# Side-chain changes in a nanobody against ribosomal protein bS16

The nanobody covered a surface of small ribosomal subunit protein bS16, from the Terrabacteria group, where strands and a short loop lie beside helices. Hydrophobic side chains sat there among polar and charged ones. All structures and binding effects described here were computed, and none was measured.

Target sequence: MAVKLRLTRVGKTKQPQYRIVAADARSPRDGRFIEILGQYNPREEPSLINVDNDKIVKWLSEGAQPSERVAKIIKISGAQEQYEAAKAAGK

Starting nanobody: EVQLLESGGGLVQPGGSLRLSCAASGFSGYIHYASWVRQAPGKGPEWVSGINYDGSYTYYADSVKGRFTISRDNSKNTLYLQMNSLRAEDTAVYYCARYALSGSSLGYGELYRGQGTLVTVSS

A model of the two together, with the target as the first chain:
Amino acid sequence: MAVKLRLTRVGKTKQPQYRIVAADARSPRDGRFIEILGQYNPREEPSLINVDNDKIVKWLSEGAQPSERVAKIIKISGAQEQYEAAKAAGK
Amino acid sequence: EVQLLESGGGLVQPGGSLRLSCAASGFSGYIHYASWVRQAPGKGPEWVSGINYDGSYTYYADSVKGRFTISRDNSKNTLYLQMNSLRAEDTAVYYCARYALSGSSLGYGELYRGQGTLVTVSS
């Protein structure tokens, strides 16, 4: 089963807010997801990025593919750094 | 211009404690994730600990769990690392590292790192 890390919109039309989710790659973008990983609110200054890095690192280690936007989010959140540190340690 | 300054390093006996600080200046907003990375003589960098934007999540390398505590004071733009039960293998230059978000969109973030502070644990 292929897993993607992607954004799901949860806000109103003029007030976009997003969840970061792990989802089966076969599921529609706005469909079922496996797990909520955090939130992203682009309307805040600076943008709110509040994610659970432990969950993200676990999914990355299992081969999950982040979308382009999620890849940027996890760099800012530190999850990418932590994943690279875990790989360097042989985990 | 963004500047990070680590302080609090020194010479300490095994079993001792030190508290490191990292003062940040030149940022135009609050800083998201911040971390401590160390580099022992002749070795590559090793991630030590990380903390999210408001301190609600903290993360530790297995080698330091239970001995080190990361914290932040956003009103002073300062990151801390309390190091207890120090061992010889903790000897390293310690750096704070921070991503600063450029603008309000998901543009690029830049990784900033200070000059480091030396911790020596004598055996």
């Amino acid at each position: 089963m292929a897993v993607k890390l992607r954004l799901t919109r949860v806000g109103k039309t003029k007030q976009p807010q997003y969840r970061i989710v792990a989802a089966d790659a076969r599921s529609p973008r706005d469909g079922r997801f496996i797990e909520i990983l955090g939130q992203y609110n682009p309307r805040e200054e600076p943008s709110l990025i509040n994610v659970d890095n432990d969950k993200i690192v676990k999914w990355l280690s299992e081969g999950a593919q982040p979308s382009e936007r999620v890849a940027k989010i996890i760099k800012i959140s530190g999850a990418q750094e932590q994943y690279e540190a875990a790989k360097a340690a042989g985990k | 211009e963004v500047q990070l300054l680590e302080s609090g390093g020194g010479l300490v006996q095994p079993g001792g404690s030190l508290r490191l600080s990292c003062a940040a200046s030149g940022f135009s907003g609050y800083i998201h994730y911040a971390s401590w990375v160390r580099q022992a003589p002749g070795k590559g960098p090793e991630w030590v600990s990380g903390i999210n934007y408001d301190g609600s999540y903290t993360y530790y390398a297995d080698s330091v769990k239970g001995r080190f505590t990361i914290s932040r004071d956003n009103s002073k733009n300062t990151l801390y690392l309390q190091m207890n039960s120090l061992r010889a293998e903790d000897t390293a230059v310690y750096y704070c590292a921070r991503y600063a978000l450029s603008g309000s969109s998901l543009g690029y973030g830049e990784l900033y790192r200070g000059q480091g502070t030396l911790v020596t644990v004598s055996s």

Numbering is sequential along each chain, not by an antibody scheme. Each trial was made from the best design so far and compared with it.

## Trial 1: Y33I/G107N

In the binder's CDR1, Tyr33 lay against target Ser77 and Gly78 and hydrogen-bonded to Glu81 and Gln82, while Gly107 in CDR3 grazed target Lys72. Y33I/G107N came out far behind in the prediction, with no reliable binding pose. Isoleucine's side chain cannot form hydrogen bonds, but either change could have been responsible.

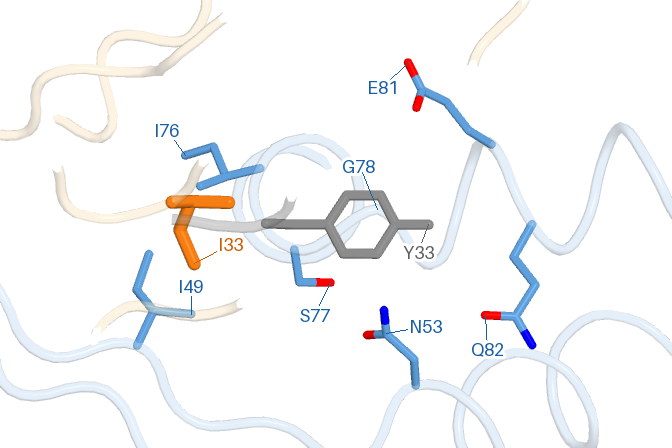
Y33I, with the old side chain gray, the new one orange and target residues, including Ser77, Glu81 and Gln82, blue. Dashes in these pictures mark polar contacts in a single prediction; the discussion ignores those that don't recur across predictions.

## Trial 2: Y33N/S104N

Asparagine replaced both Tyr33 and CDR3's Ser104, whose backbone hydrogen-bonded to target Ser47. The predicted effect was strongly negative, and the binder could not be placed with confidence. Asparagine is polar but probably too short to stand in for tyrosine, although the two changes were not separated.

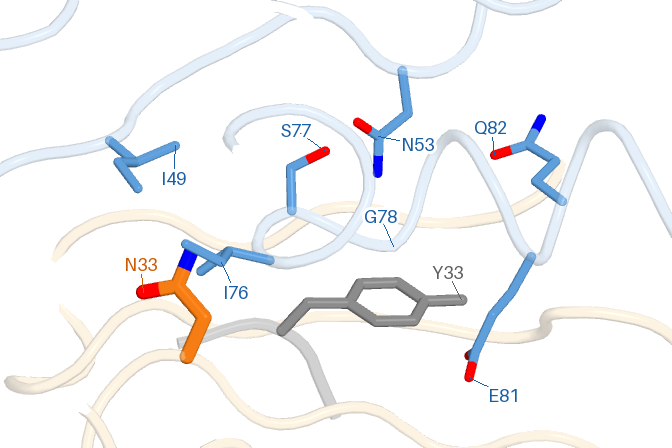
Y33N beside target Ser77, Gly78, Glu81 and Gln82.

## Trial 3: Y30E

Binder Tyr30, in CDR1, rested on Pro46 in a target loop. Changing it to glutamate was predicted to impair binding. Glu30 only brushed the proline, suggesting that a flexible, charged side chain was a poor substitute for ring-against-ring packing.

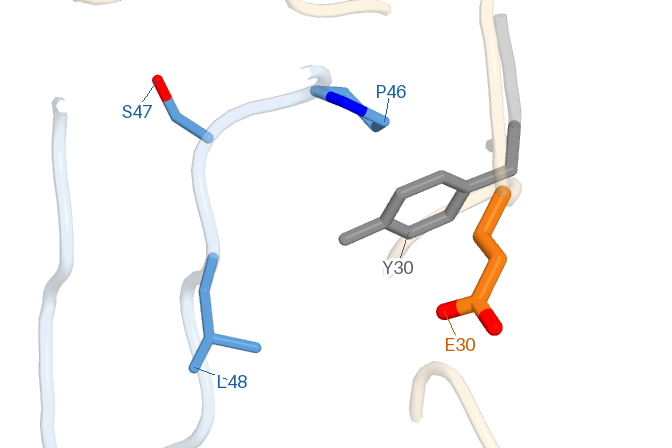
Y30E near target Pro46, Ser47 and Leu48.

## Trial 4: L106T

CDR3's Leu106 nestled against target Tyr40, Lys72 and Ile73, between a strand and a helix. With threonine there, the design came out behind in the prediction. Thr106 kept only a glancing contact with Lys72, and binder Ser104 lost its bond to target Ser47. The shorter, more polar side chain probably could not fill this largely hydrophobic patch.

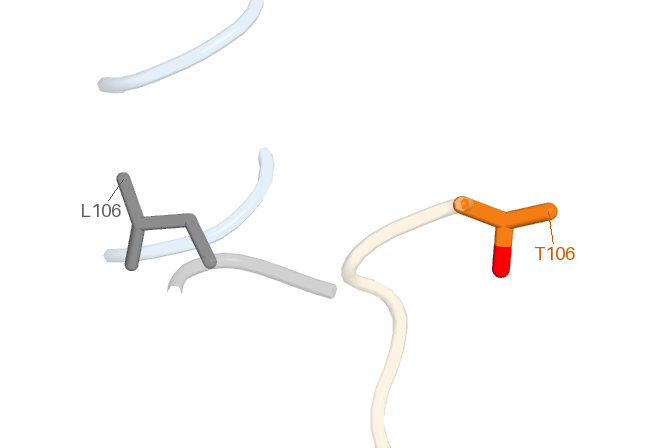
L106T, with the old binder laid onto the new pose and no target residue close enough to draw.

## Trial 5: Y33S

Serine replaced binder Tyr33, the hydrogen-bond partner of target Glu81 and Gln82. The predicted effect was negative, and no dependable pose emerged. This single change implicated the tyrosine itself, presumably because serine offers a hydroxyl without the ring's reach or packing surface.

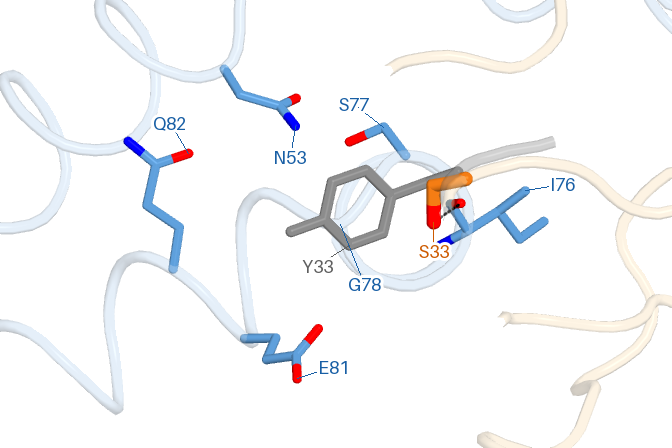
Y33S with target Ser77, Gly78, Glu81 and Gln82.

## Trial 6: Y99G/L106G

Two CDR3 residues became glycine: Tyr99, which lightly touched target Lys75 and Ile76, and Leu106, which sat on the target's Tyr40 patch. The pair was predicted to impair binding severely, leaving the pose uncertain. Lost packing and a floppier loop are both plausible causes.

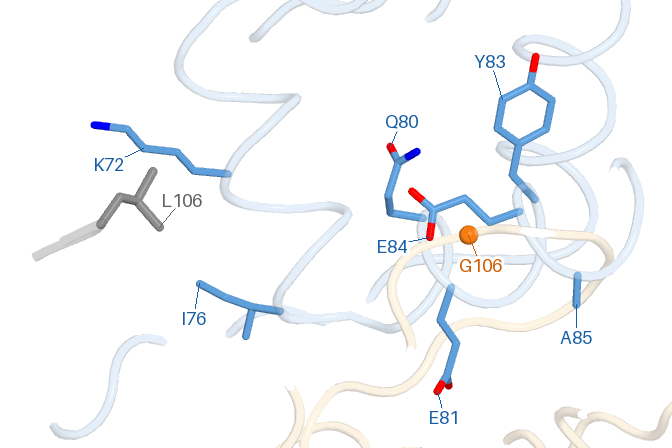
L106G, laid onto the earlier design's pose, with target residues including Lys72, Ile76 and Glu81.

## Trial 7: H32N/Y59N

CDR1's His32 leaned on target Ile76. CDR2's Tyr59 lay against target Asn53, Asp54 and Gln82 and hydrogen-bonded to the Asn53 backbone. Asparagine at both binder positions put the design far behind in the prediction. No trustworthy pose was found, perhaps because two rings' worth of packing had gone at once.

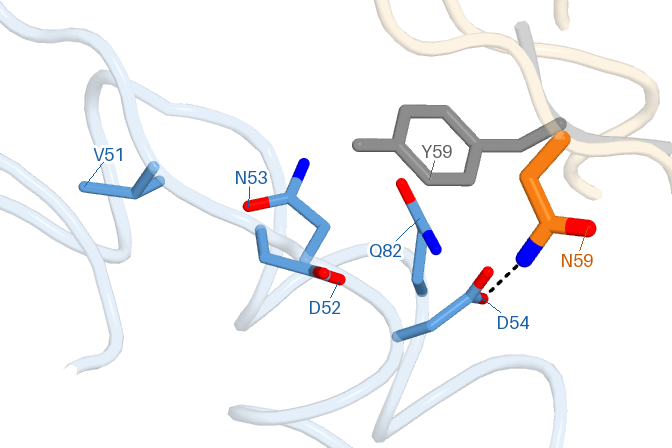
Y59N beside target Asn53, Asp54 and Gln82.

## Trial 8: S35N

Ser35 in CDR1 hydrogen-bonded to Glu81 on a target helix. S35N was predicted to impair binding, and the binder's placement became doubtful. Asparagine can also donate hydrogen bonds, so its extra bulk or different geometry was the likelier problem.

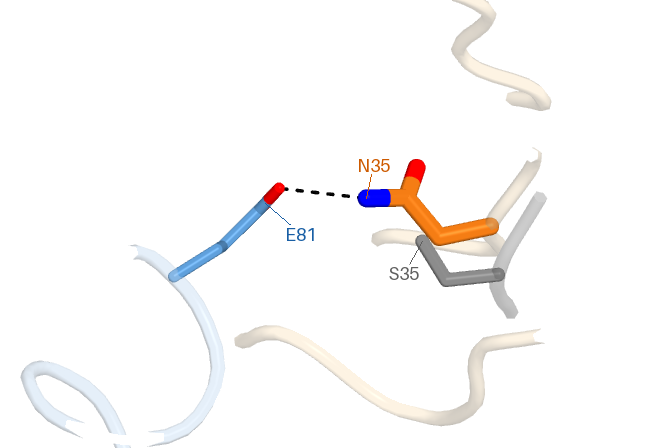
S35N with target Glu81.

## Trial 9: H32Y/G109Y

Tyrosine replaced both binder His32, which touched target Ile76, and CDR3's Gly109, which had no lasting target contact. This variant came out ahead in the prediction, and both changes were carried forward.

Tyr32 packed against target Ile49 as well as Ile76 and hydrogen-bonded to the Ser47 backbone, while Tyr109 covered target Lys75 and Ile76. Binder Ser104 lost its own bond to Ser47. Fuller burial of the isoleucines probably outweighed that loss, though neither change can take the credit alone.

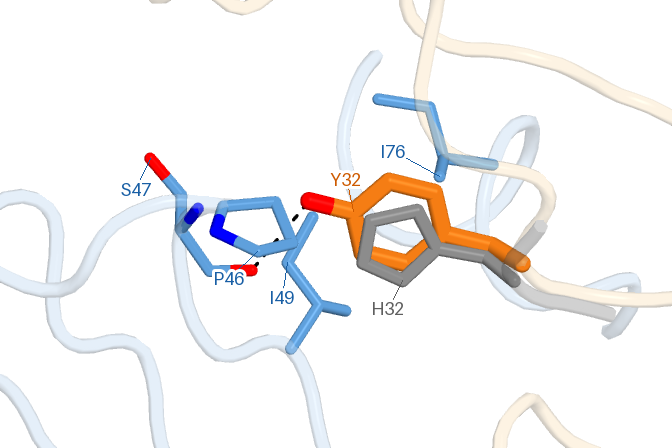
H32Y among target Pro46, Ser47, Ile49 and Ile76.

## Trial 10: Y59N/L106Y

Binder Tyr59, bonded to the target's Asn53 backbone, became asparagine, and Leu106, against target Tyr40, Lys72 and Ile73, became tyrosine. The predicted effect was strongly negative, with no convincing pose. Asn59 may have been too short, Tyr106 too bulky, or both.

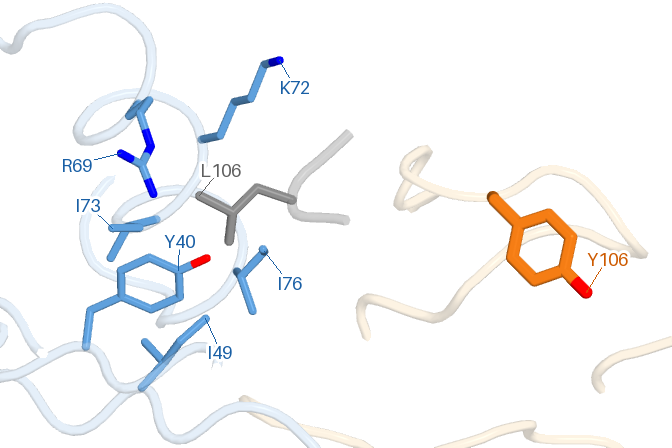
L106Y, laid onto the earlier design's pose, near target Tyr40, Arg69, Lys72 and Ile73.

## Trial 11: Y33E/Y59E

Binder Tyr33 and Tyr59 both contacted target Gln82, with Tyr33 hydrogen-bonding to it. Turning both into glutamate was predicted to impair binding greatly, and the pose was unresolved. Besides removing two rings, this added negative charge near target Asp54 and Glu81, which may have repelled it.

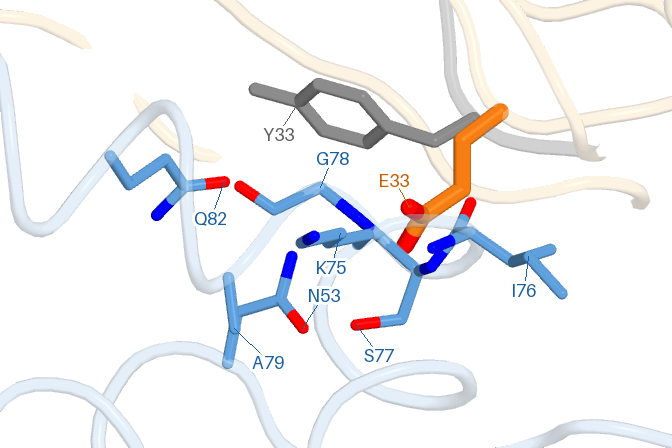
Y33E, laid onto the earlier design's pose, with target Ser77, Gly78 and Gln82.

## Trial 12: Y109L

Leucine replaced binder Tyr109, which lay over target Lys75 and Ile76. The predicted effect was positive, and the change was kept. Leu109 held the same partners, while binder Leu106 gained contact with target Arg69 and binder Tyr53 lost contact with target Asn50. A ring was apparently unnecessary here, and leucine may have fitted more easily against the isoleucine and the lysine's hydrocarbon stem.

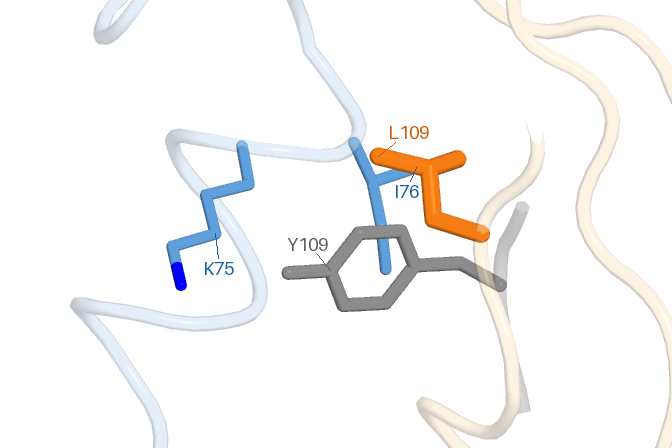
Y109L beside target Lys75 and Ile76.

## Trial 13: I31F/Y108D

Neither Ile31 in CDR1 nor Tyr108 in CDR3 touched the target consistently. I31F/Y108D was predicted to improve binding and became part of the best design so far.

The new residues made no steady contact either. Elsewhere, binder Tyr33 regained a hydrogen bond to target Glu81, and binder Tyr53 again met target Asn50. The loops may have settled differently, but direct contacts do not explain the gain or show which change mattered.

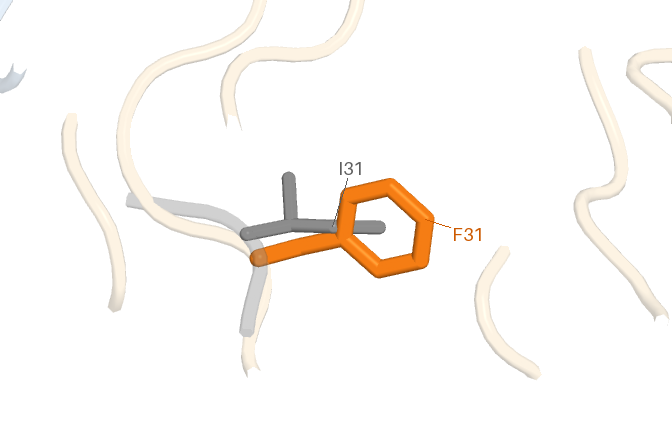
I31F, with no target residue near enough to draw.

## Trial 14: Y59L/Y99G

Binder Tyr59 still bonded to the target's Asn53 backbone, and binder Tyr99 by now both packed against and hydrogen-bonded to target Glu81. With leucine and glycine in their places, the design fell far behind in the prediction and lacked a reliable pose. Neither replacement can make a side-chain hydrogen bond, so either loss could have contributed.

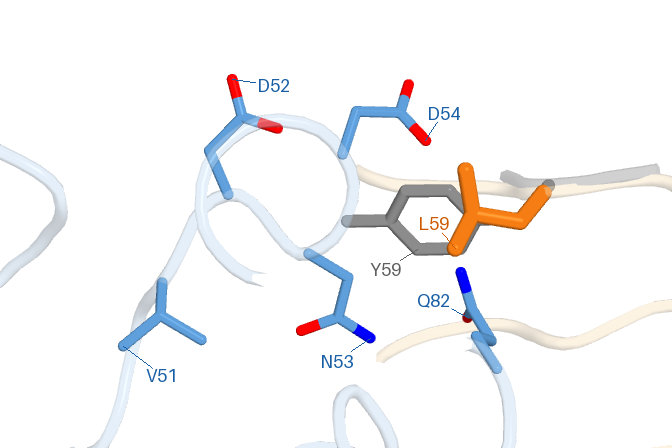
Y59L, laid onto the earlier design's pose, near target Asn53, Asp54 and Gln82.

## Trial 15: Y30W

Tryptophan replaced binder Tyr30 on target Pro46. The predicted effect was strongly negative. Trp30 still lay against the proline, so the contacts do not account for the result. Together with Y30E, it suggests that this position needed a ring of suitable size or shape.

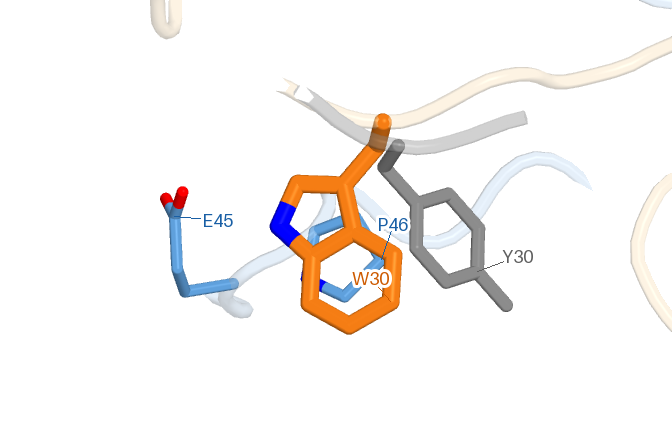
Y30W next to target Glu45 and Pro46.

## Trial 16: Y32V

Binder Tyr32 spanned target Ile49 and Ile76 and bonded to the Ser47 backbone. Valine in its place was predicted to impair binding sharply. Val32 retained only Ile76, and binder Tyr53 parted from target Asn50. Binder Tyr30 gained contact with target Glu45, and framework Trp47 a hydrogen bond to target Glu81, but these apparently could not make up for tyrosine's reach and hydroxyl.

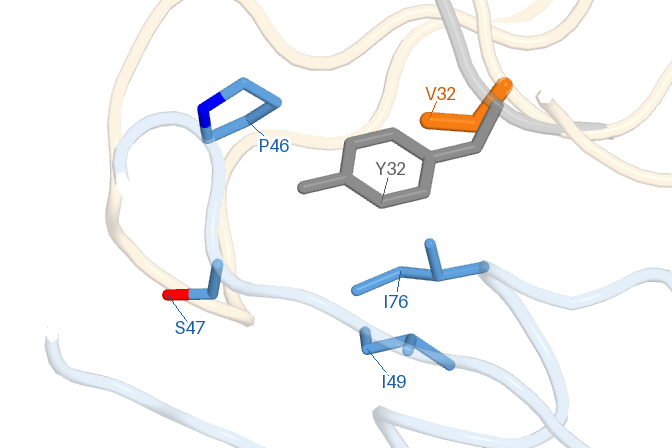
Y32V among target Pro46, Ser47, Ile49 and Ile76.

## Trial 17: Y33F/Y59F

Phenylalanine removed just the hydroxyls from binder Tyr33, bonded to target Glu81 and Gln82, and Tyr59, bonded to the target's Asn53 backbone. The variant came out far behind in the prediction, with no well-defined pose. Since both rings remained, at least one hydroxyl probably mattered a great deal.

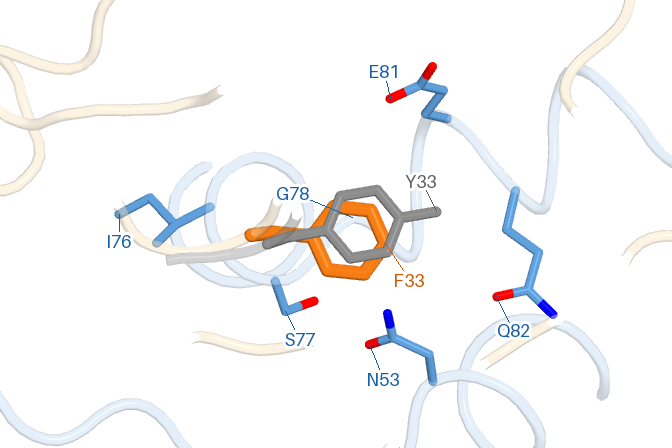
Y33F with target Ser77, Gly78, Glu81 and Gln82.

## The resulting design: I31F/H32Y/Y108D/G109L

The best design overall was that of trial 13, which came out far ahead of the start in the prediction and had a confidently modelled interface.

Its sequence: EVQLLESGGGLVQPGGSLRLSCAASGFSGYFYYASWVRQAPGKGPEWVSGINYDGSYTYYADSVKGRFTISRDNSKNTLYLQMNSLRAEDTAVYYCARYALSGSSLGDLELYRGQGTLVTVSS

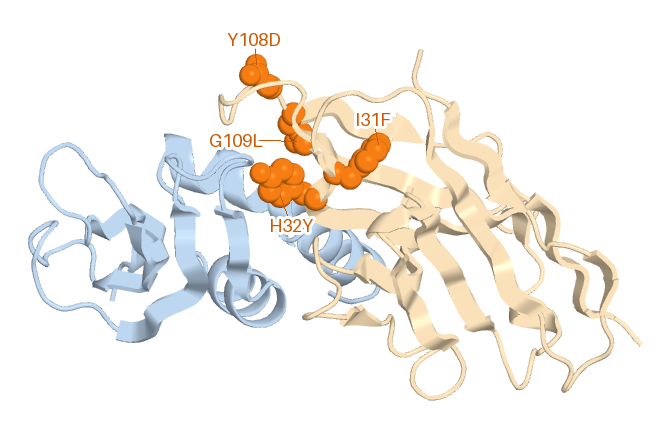
The whole complex, with the target pale blue, the binder pale orange and the side chains that differ from the start as orange spheres.

## What this target wants from a binder

The predictions favored tyrosines that both packed and hydrogen-bonded. Binder Tyr32 bridged target Ile49 and Ile76 and reached the Ser47 backbone, while binder Tyr33 engaged target Glu81 and Gln82. Binder Tyr59 and Tyr99 played similar roles at target Asn53 and Glu81, though they were changed only in pairs. A small serine suited binder position 35, also facing Glu81, and tyrosine suited position 30, on target Pro46.

On the hydrophobic surface around target Ile76, the predictions favored leucine at binder positions 106 and 109, the first reaching target Tyr40 and Ile73 and the second Lys75. Binder Phe31 and Asp108 were favored together, without steady contacts of their own.

The changes to avoid, by these predictions, were shortening the interface tyrosines at 30, 32 and 33, shrinking Leu106, enlarging Tyr30 or Ser35, and giving positions 33 and 59 either a pair of acidic side chains or a pair of rings without hydroxyls.